Client: The target is a SPOR domain-containing protein from Aurantimonadaceae: MTRMLALAAAFAAIVTTGATPAQASGCGWYALGGAFQSRNAAYNQAGDLDASVYDLDDSDSPNAGKGFYVVALGPVRRSQANEYRREFRRNGVRSAYVKRMCFYGPRL

The starting minibinder is: QSSSSSSSAESKEKFEEVLKKYQPSIMEMREEAIKKGNKKVARFASLLMGFLFFIKMATDDDSDDNFDFDALMEEFEAVHEKMLSQ

This is the structural model for those sequences.
Amino acid sequence: MTRMLALAAAFAAIVTTGATPAQASGCGWYALGGAFQSRNAAYNQAGDLDASVYDLDDSDSPNAGKGFYVVALGPVRRSQANEYRREFRRNGVRSAYVKRMCFYGPRL
Amino acid sequence: QSSSSSSSAESKEKFEEVLKKYQPSIMEMREEAIKKGNKKVARFASLLMGFLFFIKMATDDDSDDNFDFDALMEEFEAVHEKMLSQ
């Protein structure tokens, strides 16, 4: 999934010097594969899509604070998010879309 | 002008009508199902609430042009039909 293993080699050299304030962590383009009231439902979908679960309440969304979880891959560049969106669609989530977001909380 | 009353306002208006039409009924069915212990209906209702929310997120702040409102609605209506068949 996001090749979390591969990011260790590339990110360690770049991110540490330009370390942004914690408030900016997790901003960028995401491919979204669903929204759920139940964390278990979100985990099931994320497993099916090989994606991650995020707490929307810890985000810059105007819809934060309503107790929803989202299934997503990111943050990445817009072109990469669109590749993930196509993959979600191929796996049966025809409603998948790409959106710029900031998540302030950890990946769940 | 920044009202976006031309094309994008049409999609938001269509979704607002969908929301008003479906959301109260889904919330009522979820509440009733929880009270009666009908786990299947409660789960379907929760999935539908999440799906309505997913569509709302797609329309709220001018998401990327690649979202497909018709596809979103088609999938929503399929899940809604499944809940009604319970």
């Amino acid at each position: 999934m996001t090749r979390m293993l591969a990011l260790a080699a590339a990110f360690a050299a770049i991110v540490t010097t330009g370390a942004t304030p914690a408030q900016a962590s997790g901003c960028g383009w995401y491919a979204l594969g669903g929204a759920f009231q139940s964390r278990n439902a979100a985990y099931n979908q994320a497993g099916d899509l090989d994606a991650s679960v995020y707490d929307l309440d810890d985000s810059d969304s105007p819809n934060a604070g309503k107790g929803f979880y989202v299934v997503a891959l990111g943050p990445v560049r817009r072109s990469q998010a669109n590749e993930y969106r196509r993959e979600f669609r191929r796996n049966g989530v025809r409603s998948a879309y790409v959106k710029r977001m900031c998540f302030y909380g950890p990946r769940l | 002008q920044s009202s976006s009353s031309s094309s994008s306002a049409e999609s938001k208006e269509k979704f607002e009508e969908v929301l008003k039409k479906y959301q109260p009924s889904i919330m009522e069915m979820r509440e009733e199902a929880i009270k009666k212990g009908n786990k299947k209906v409660a789960r379907f209702a929760s999935l539908l609430m999440g799906f309505l929310f997913f569509i709302k997120m797609a329309t709220d702040d001018d998401s990327d042009d690649n979202f497909d409102f018709d596809a979103l609605m088609e999938e929503f209506e399929a899940v809604h039909e499944k809940m009604l068949s319970q």

Where do they meet?

Consultant: Every structure and outcome here is a computed prediction, not an assay result. The binder's second helix lays F53, F54, M57 and A58 across the target's strands and neighboring loops. The binder's following loop reaches target R78, N82, V98 and K99, and its third helix meets target R94 and S95.

Client: What would you expect F53W+D60Q to do to binding?

Consultant: Probably weaken it greatly. Tryptophan keeps phenylalanine's contacts with target N63, K66 and F68 but loses L56. Glutamine rests against target P62, giving up aspartate's hydrogen bond to N63. Either loss could matter.

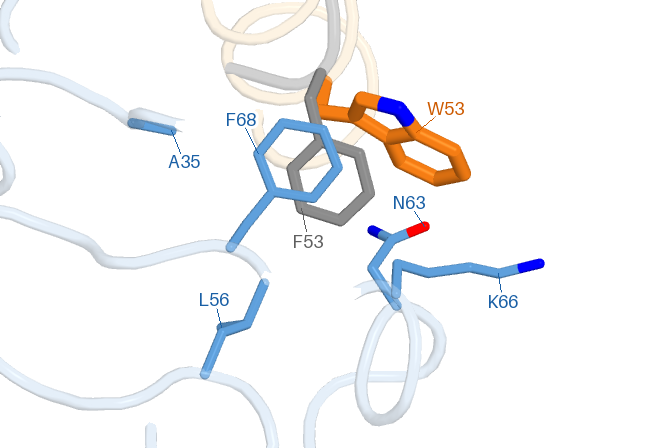
F53W near target L56, N63, K66 and F68, with the old side chain gray, the new orange and target residues blue. In every panel, a dashed line is a polar contact in that particular model; the discussion ignores those that don't recur across predictions.

Client: Does F54L+E75D disrupt association with the target?

Consultant: Yes, severely, in the prediction. Binder F54 covers target L32 through A35, S95 and Y97, while binder E75 hydrogen-bonds to target R94 and S95. The mutant has no reliable placement; both smaller side chains may fall short of their partners.

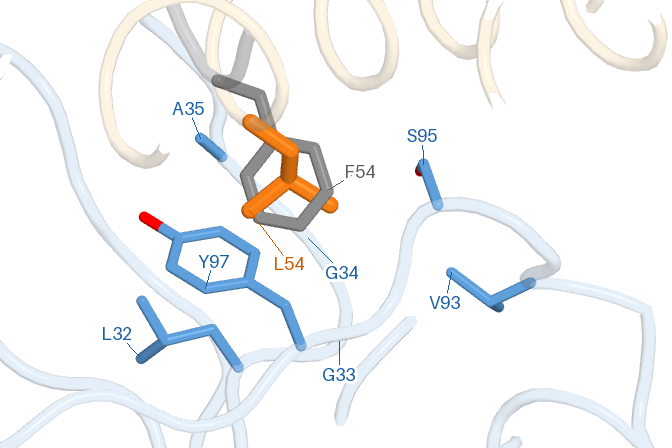
F54L beside target G33, G34 and Y97.

Client: Does F53T+M57Q improve binding, or is it a liability?

Consultant: It's a major predicted liability. Binder F53 and M57 share target L56, with methionine also reaching V70 and M101. Polar replacements plausibly suit this greasy patch poorly, though their arrangement is uncertain.

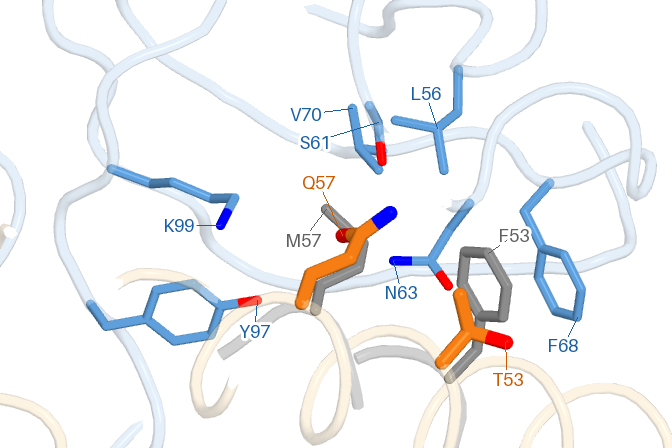
F53T+M57Q overlaid on the earlier pose, near target L56, F68 and V70.

Client: Does G50L+N66M retain less affinity than the running best?

Consultant: Yes, far less is expected. Binder G50 grazes target A35, F36 and F68, where leucine may lack room. Methionine cannot reproduce asparagine's hydrogen bond to target N82. No dependable structure separates these explanations.

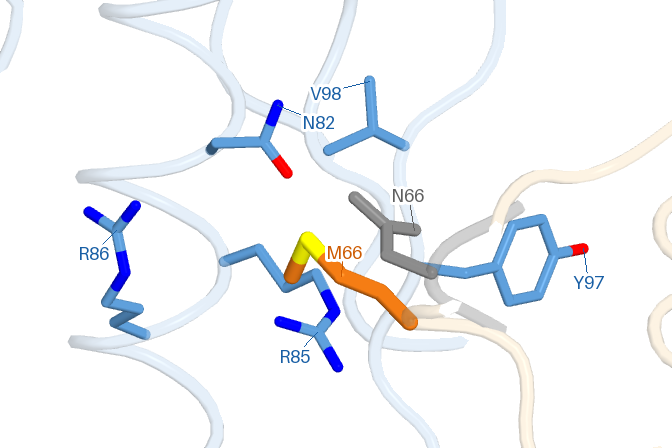
N66M overlaid on the earlier pose, near target N82 and R85.

Client: Does M57Y+D64Y make the binder stickier?

Consultant: No, much less sticky as modelled, with no settled pose. Binder D64 forms a salt bridge with target R78 and pairs backbones with V98. Tyrosine removes that charge, while a rigid ring at binder position 57 may fit worse than flexible methionine.

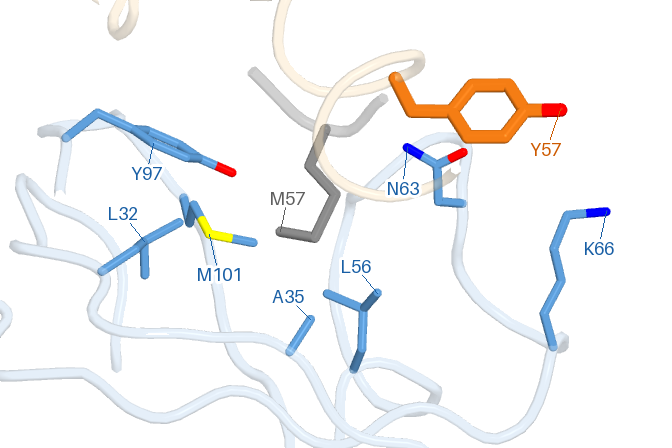
M57Y overlaid on the earlier pose, near target L56 and M101.

Client: What should F54Y+E75T do to binding strength?

Consultant: Probably reduce it sharply. Tyrosine adds a hydroxyl where phenylalanine lies over target G33 and G34, and threonine may miss glutamate's hydrogen bonds to target R94 and S95. That is inference, since the mutant's position is unresolved.

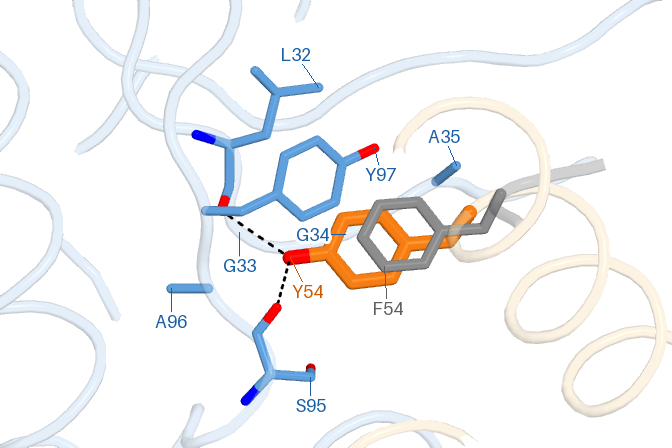
F54Y beside target G33, G34 and S95.

Client: Does F51D+D64E disrupt association?

Consultant: Yes, predicted association suffers badly. Glutamate keeps the salt bridge to target R78 but loses the backbone pairing with V98, suggesting that charge alone is insufficient. Binder D51 puts a charge where phenylalanine skimmed target A35 and S95. Binder F67 also leaves target Y97, and binder E75 trades hydrogen bonds to the target backbone for a salt bridge with R94.

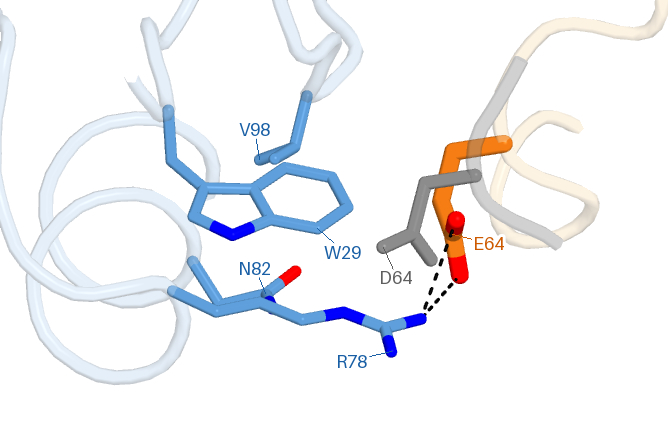
D64E beside target R78, N82 and V98.

Client: Is M57E+D60S an improvement or a liability?

Consultant: A large liability, by prediction, with no trustworthy pose. Glutamate brings charge to methionine's hydrophobic site, probably at a cost, and serine may not preserve aspartate's hydrogen bond to target N63.

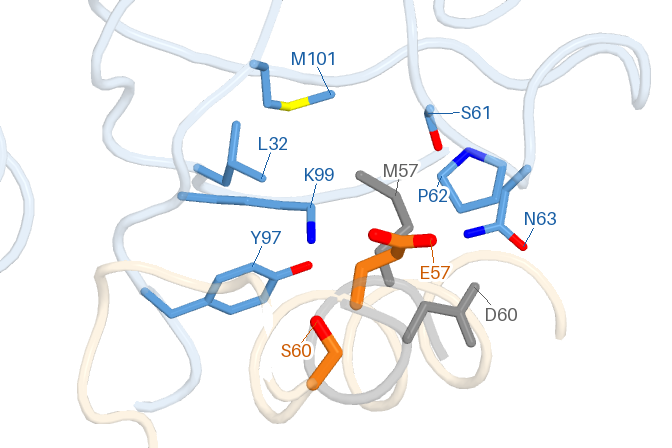
M57E+D60S overlaid on the earlier pose, near target N63, K99 and M101.

Client: Does F51Y+D65P retain less affinity than the running best?

Consultant: No, it is predicted to hold more, and both mutations carry forward. Tyrosine only brushes target A35. Proline grazes target R78, where aspartate had no steady partner. Binder D60 gains packing with target P62, while binder E75 loses it with target R94. These contacts explain little; proline may stiffen the loop beside binder D64.

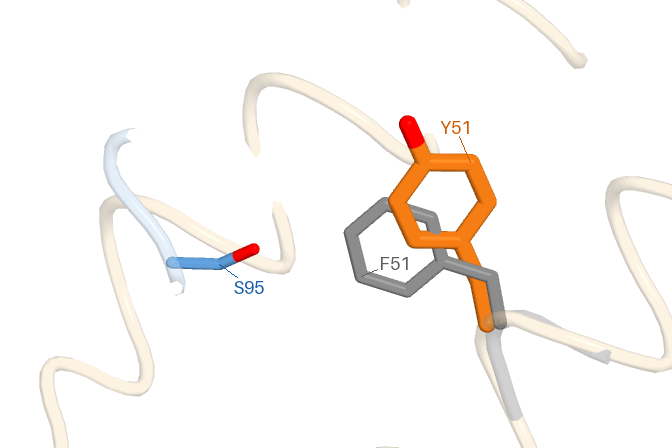
F51Y beside target S95.

Client: Does A58V+D64L make it stickier?

Consultant: No, it is computed to be far less sticky, and cannot be placed reliably. Binder A58 sits against target Y97 and hydrogen-bonds to it through the backbone, so branched valine may crowd it. Leucine cannot form the salt bridge to target R78.

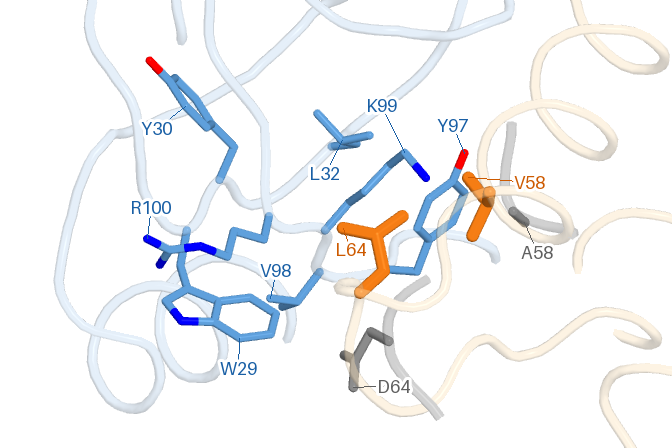
A58V+D64L overlaid on the earlier pose, near target Y97 and V98.

Client: How would you expect F54W+D64I to affect binding?

Consultant: Probably weaken it substantially. Tryptophan may be too broad for phenylalanine's place on the target strands, and isoleucine removes the charge facing target R78. No convincing arrangement emerges to show which matters more.

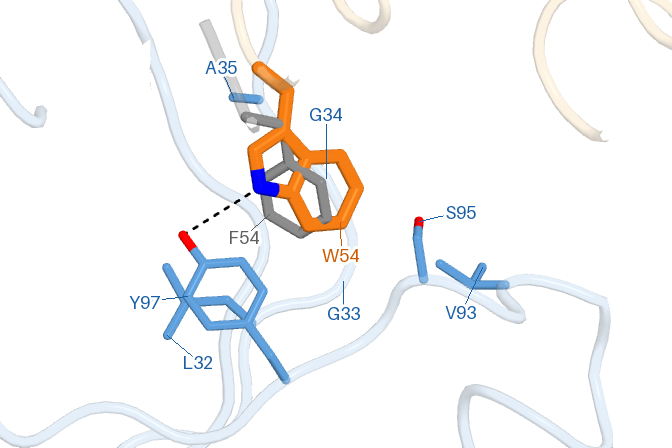
F54W beside target G33, G34 and Y97.

Client: Does F53P+N66G disrupt association?

Consultant: Yes, modelled association is weaker. Of phenylalanine's target partners L56, N63, K66 and F68, proline keeps only F68, and it may strain the helix. Glycine replaces packing against target R85 with a backbone hydrogen bond. Binder M57 also shifts from target V70 toward A64 and K99.

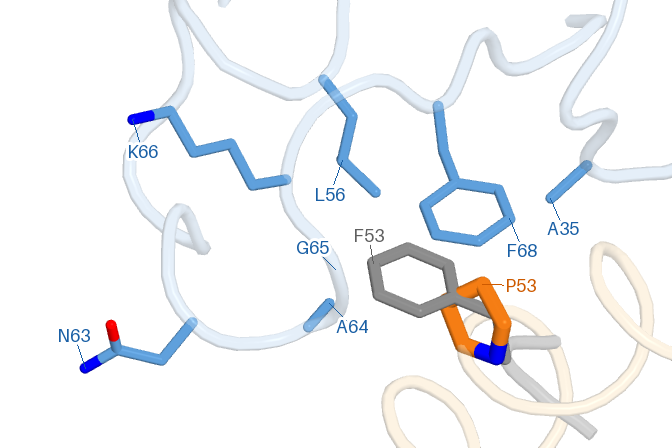
F53P beside target L56, N63 and F68.

Client: Does G50N+D64Q improve binding, or is it a liability?

Consultant: It's a serious predicted liability, leaving the pose in doubt. Asparagine adds bulk close to target A35 and F68. Glutamine is longer than aspartate and neutral, so it cannot keep the salt bridge to target R78.

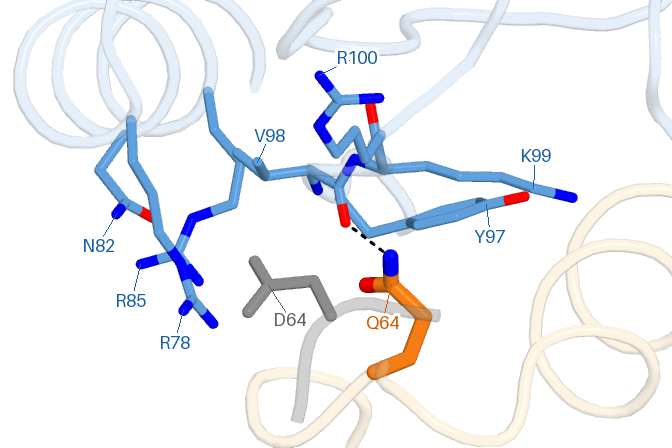
D64Q beside target R78, N82 and V98.

Client: Does F53L+S63T retain less affinity than the running best?

Consultant: No, it holds more in the prediction and becomes the running best. Leucine packs only against target F68, but suits a helix better than proline or threonine does. Binder T63 meets target Y97, whereas serine merely skimmed V98 and K99. Binder D62 gains backbone pairing with target R100, and binder D64 a hydrogen bond to target N82, although binder M57 swaps its hydrogen bond to target K99 for packing. The loop may sit better, but neither mutation can take sole credit.

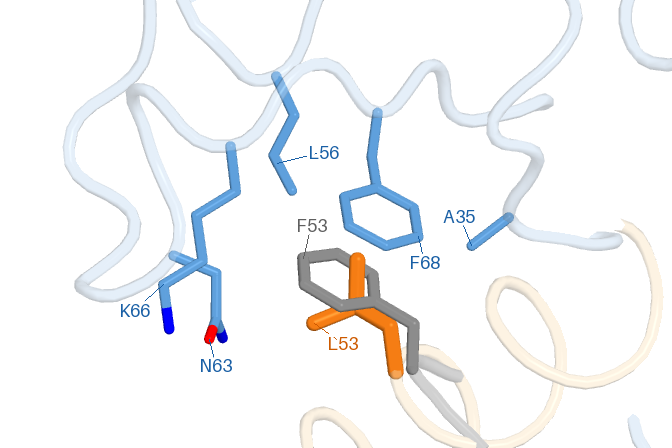
F53L beside target L56, N63 and F68.

Client: Does A58Q+D68E make the binder stickier?

Consultant: No, I expect it to be much less sticky, and its placement is unclear. Glutamine, like valine, may overfill alanine's space against target Y97. Glutamate keeps the charge, but its length could upset binder D68's salt bridge with target R89.

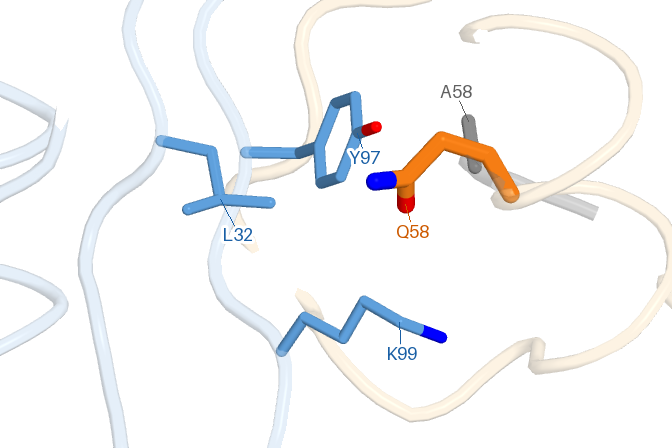
A58Q overlaid on the earlier pose, near target L32, Y97 and K99.

Client: What would F54Q+M57L do to binding, if anything?

Consultant: Probably weaken it greatly. Glutamine loses the ring's contacts with target L32, G33 and S95. Leucine holds target K99 but loses L56 and M101. Backbone hydrogen bonds from binder positions 54 and 58 to target Y97 also disappear, suggesting a poorly seated helix.

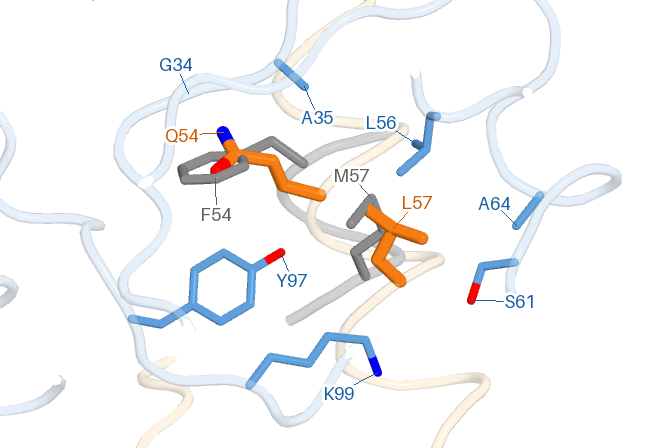
F54Q+M57L beside target G34, L56, Y97 and K99.

Client: Does Y51F disrupt association?

Consultant: No, predicted association is promoted, so this reversion stays. Phenylalanine lightly touches target S95 as well as A35, and binder K56 gains a hydrogen bond to target N63. Dropping the hydroxyl helps here, which suggests that D65P drove the earlier paired gain.

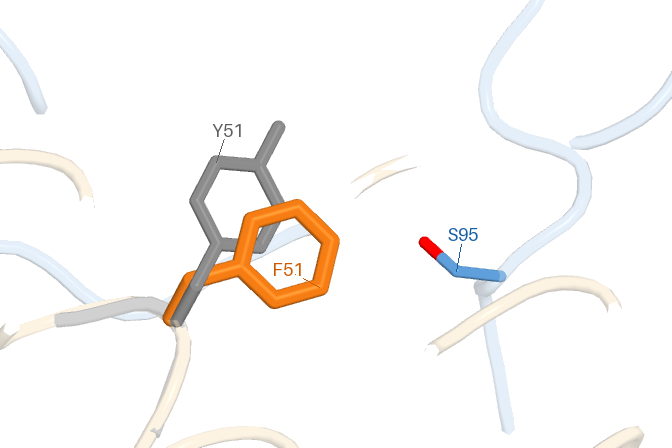
Y51F beside target S95.

Client: Which design is best overall?

Consultant: F53L+S63T+D65P, predicted to bind far better than the start, with a confidently modelled interface: QSSSSSSSAESKEKFEEVLKKYQPSIMEMREEAIKKGNKKVARFASLLMGFLLFIKMATDDDTDPNFDFDALMEEFEAVHEKMLSQ

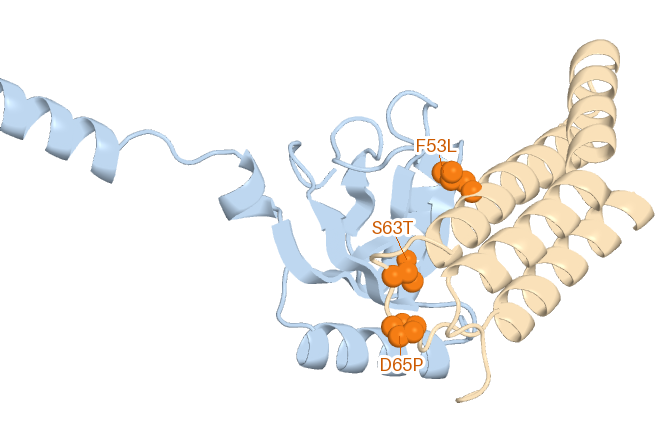
The final complex, with the target pale blue, the binder pale orange and side chains differing from the start as orange spheres.

Client: What does this target want from a binder?

Consultant: The predictions favor a hydrophobic helix face: binder F54 over target G33 and G34, flexible binder M57 against target L56 and M101, and binder L53 beside target F68, with binder G50 and A58 kept small. They also favor an acidic loop facing the target's basic residues, with binder D64 engaging target R78 and V98, flanked by threonine and proline. Binder E75 adds hydrogen bonds to target R94 and S95.

They disfavor polar replacements on the hydrophobic face, bulk at the small positions, a resized ring at binder position 54, and a longer or uncharged residue at 64. Those mutations all come in pairs, so each individual preference remains an inference.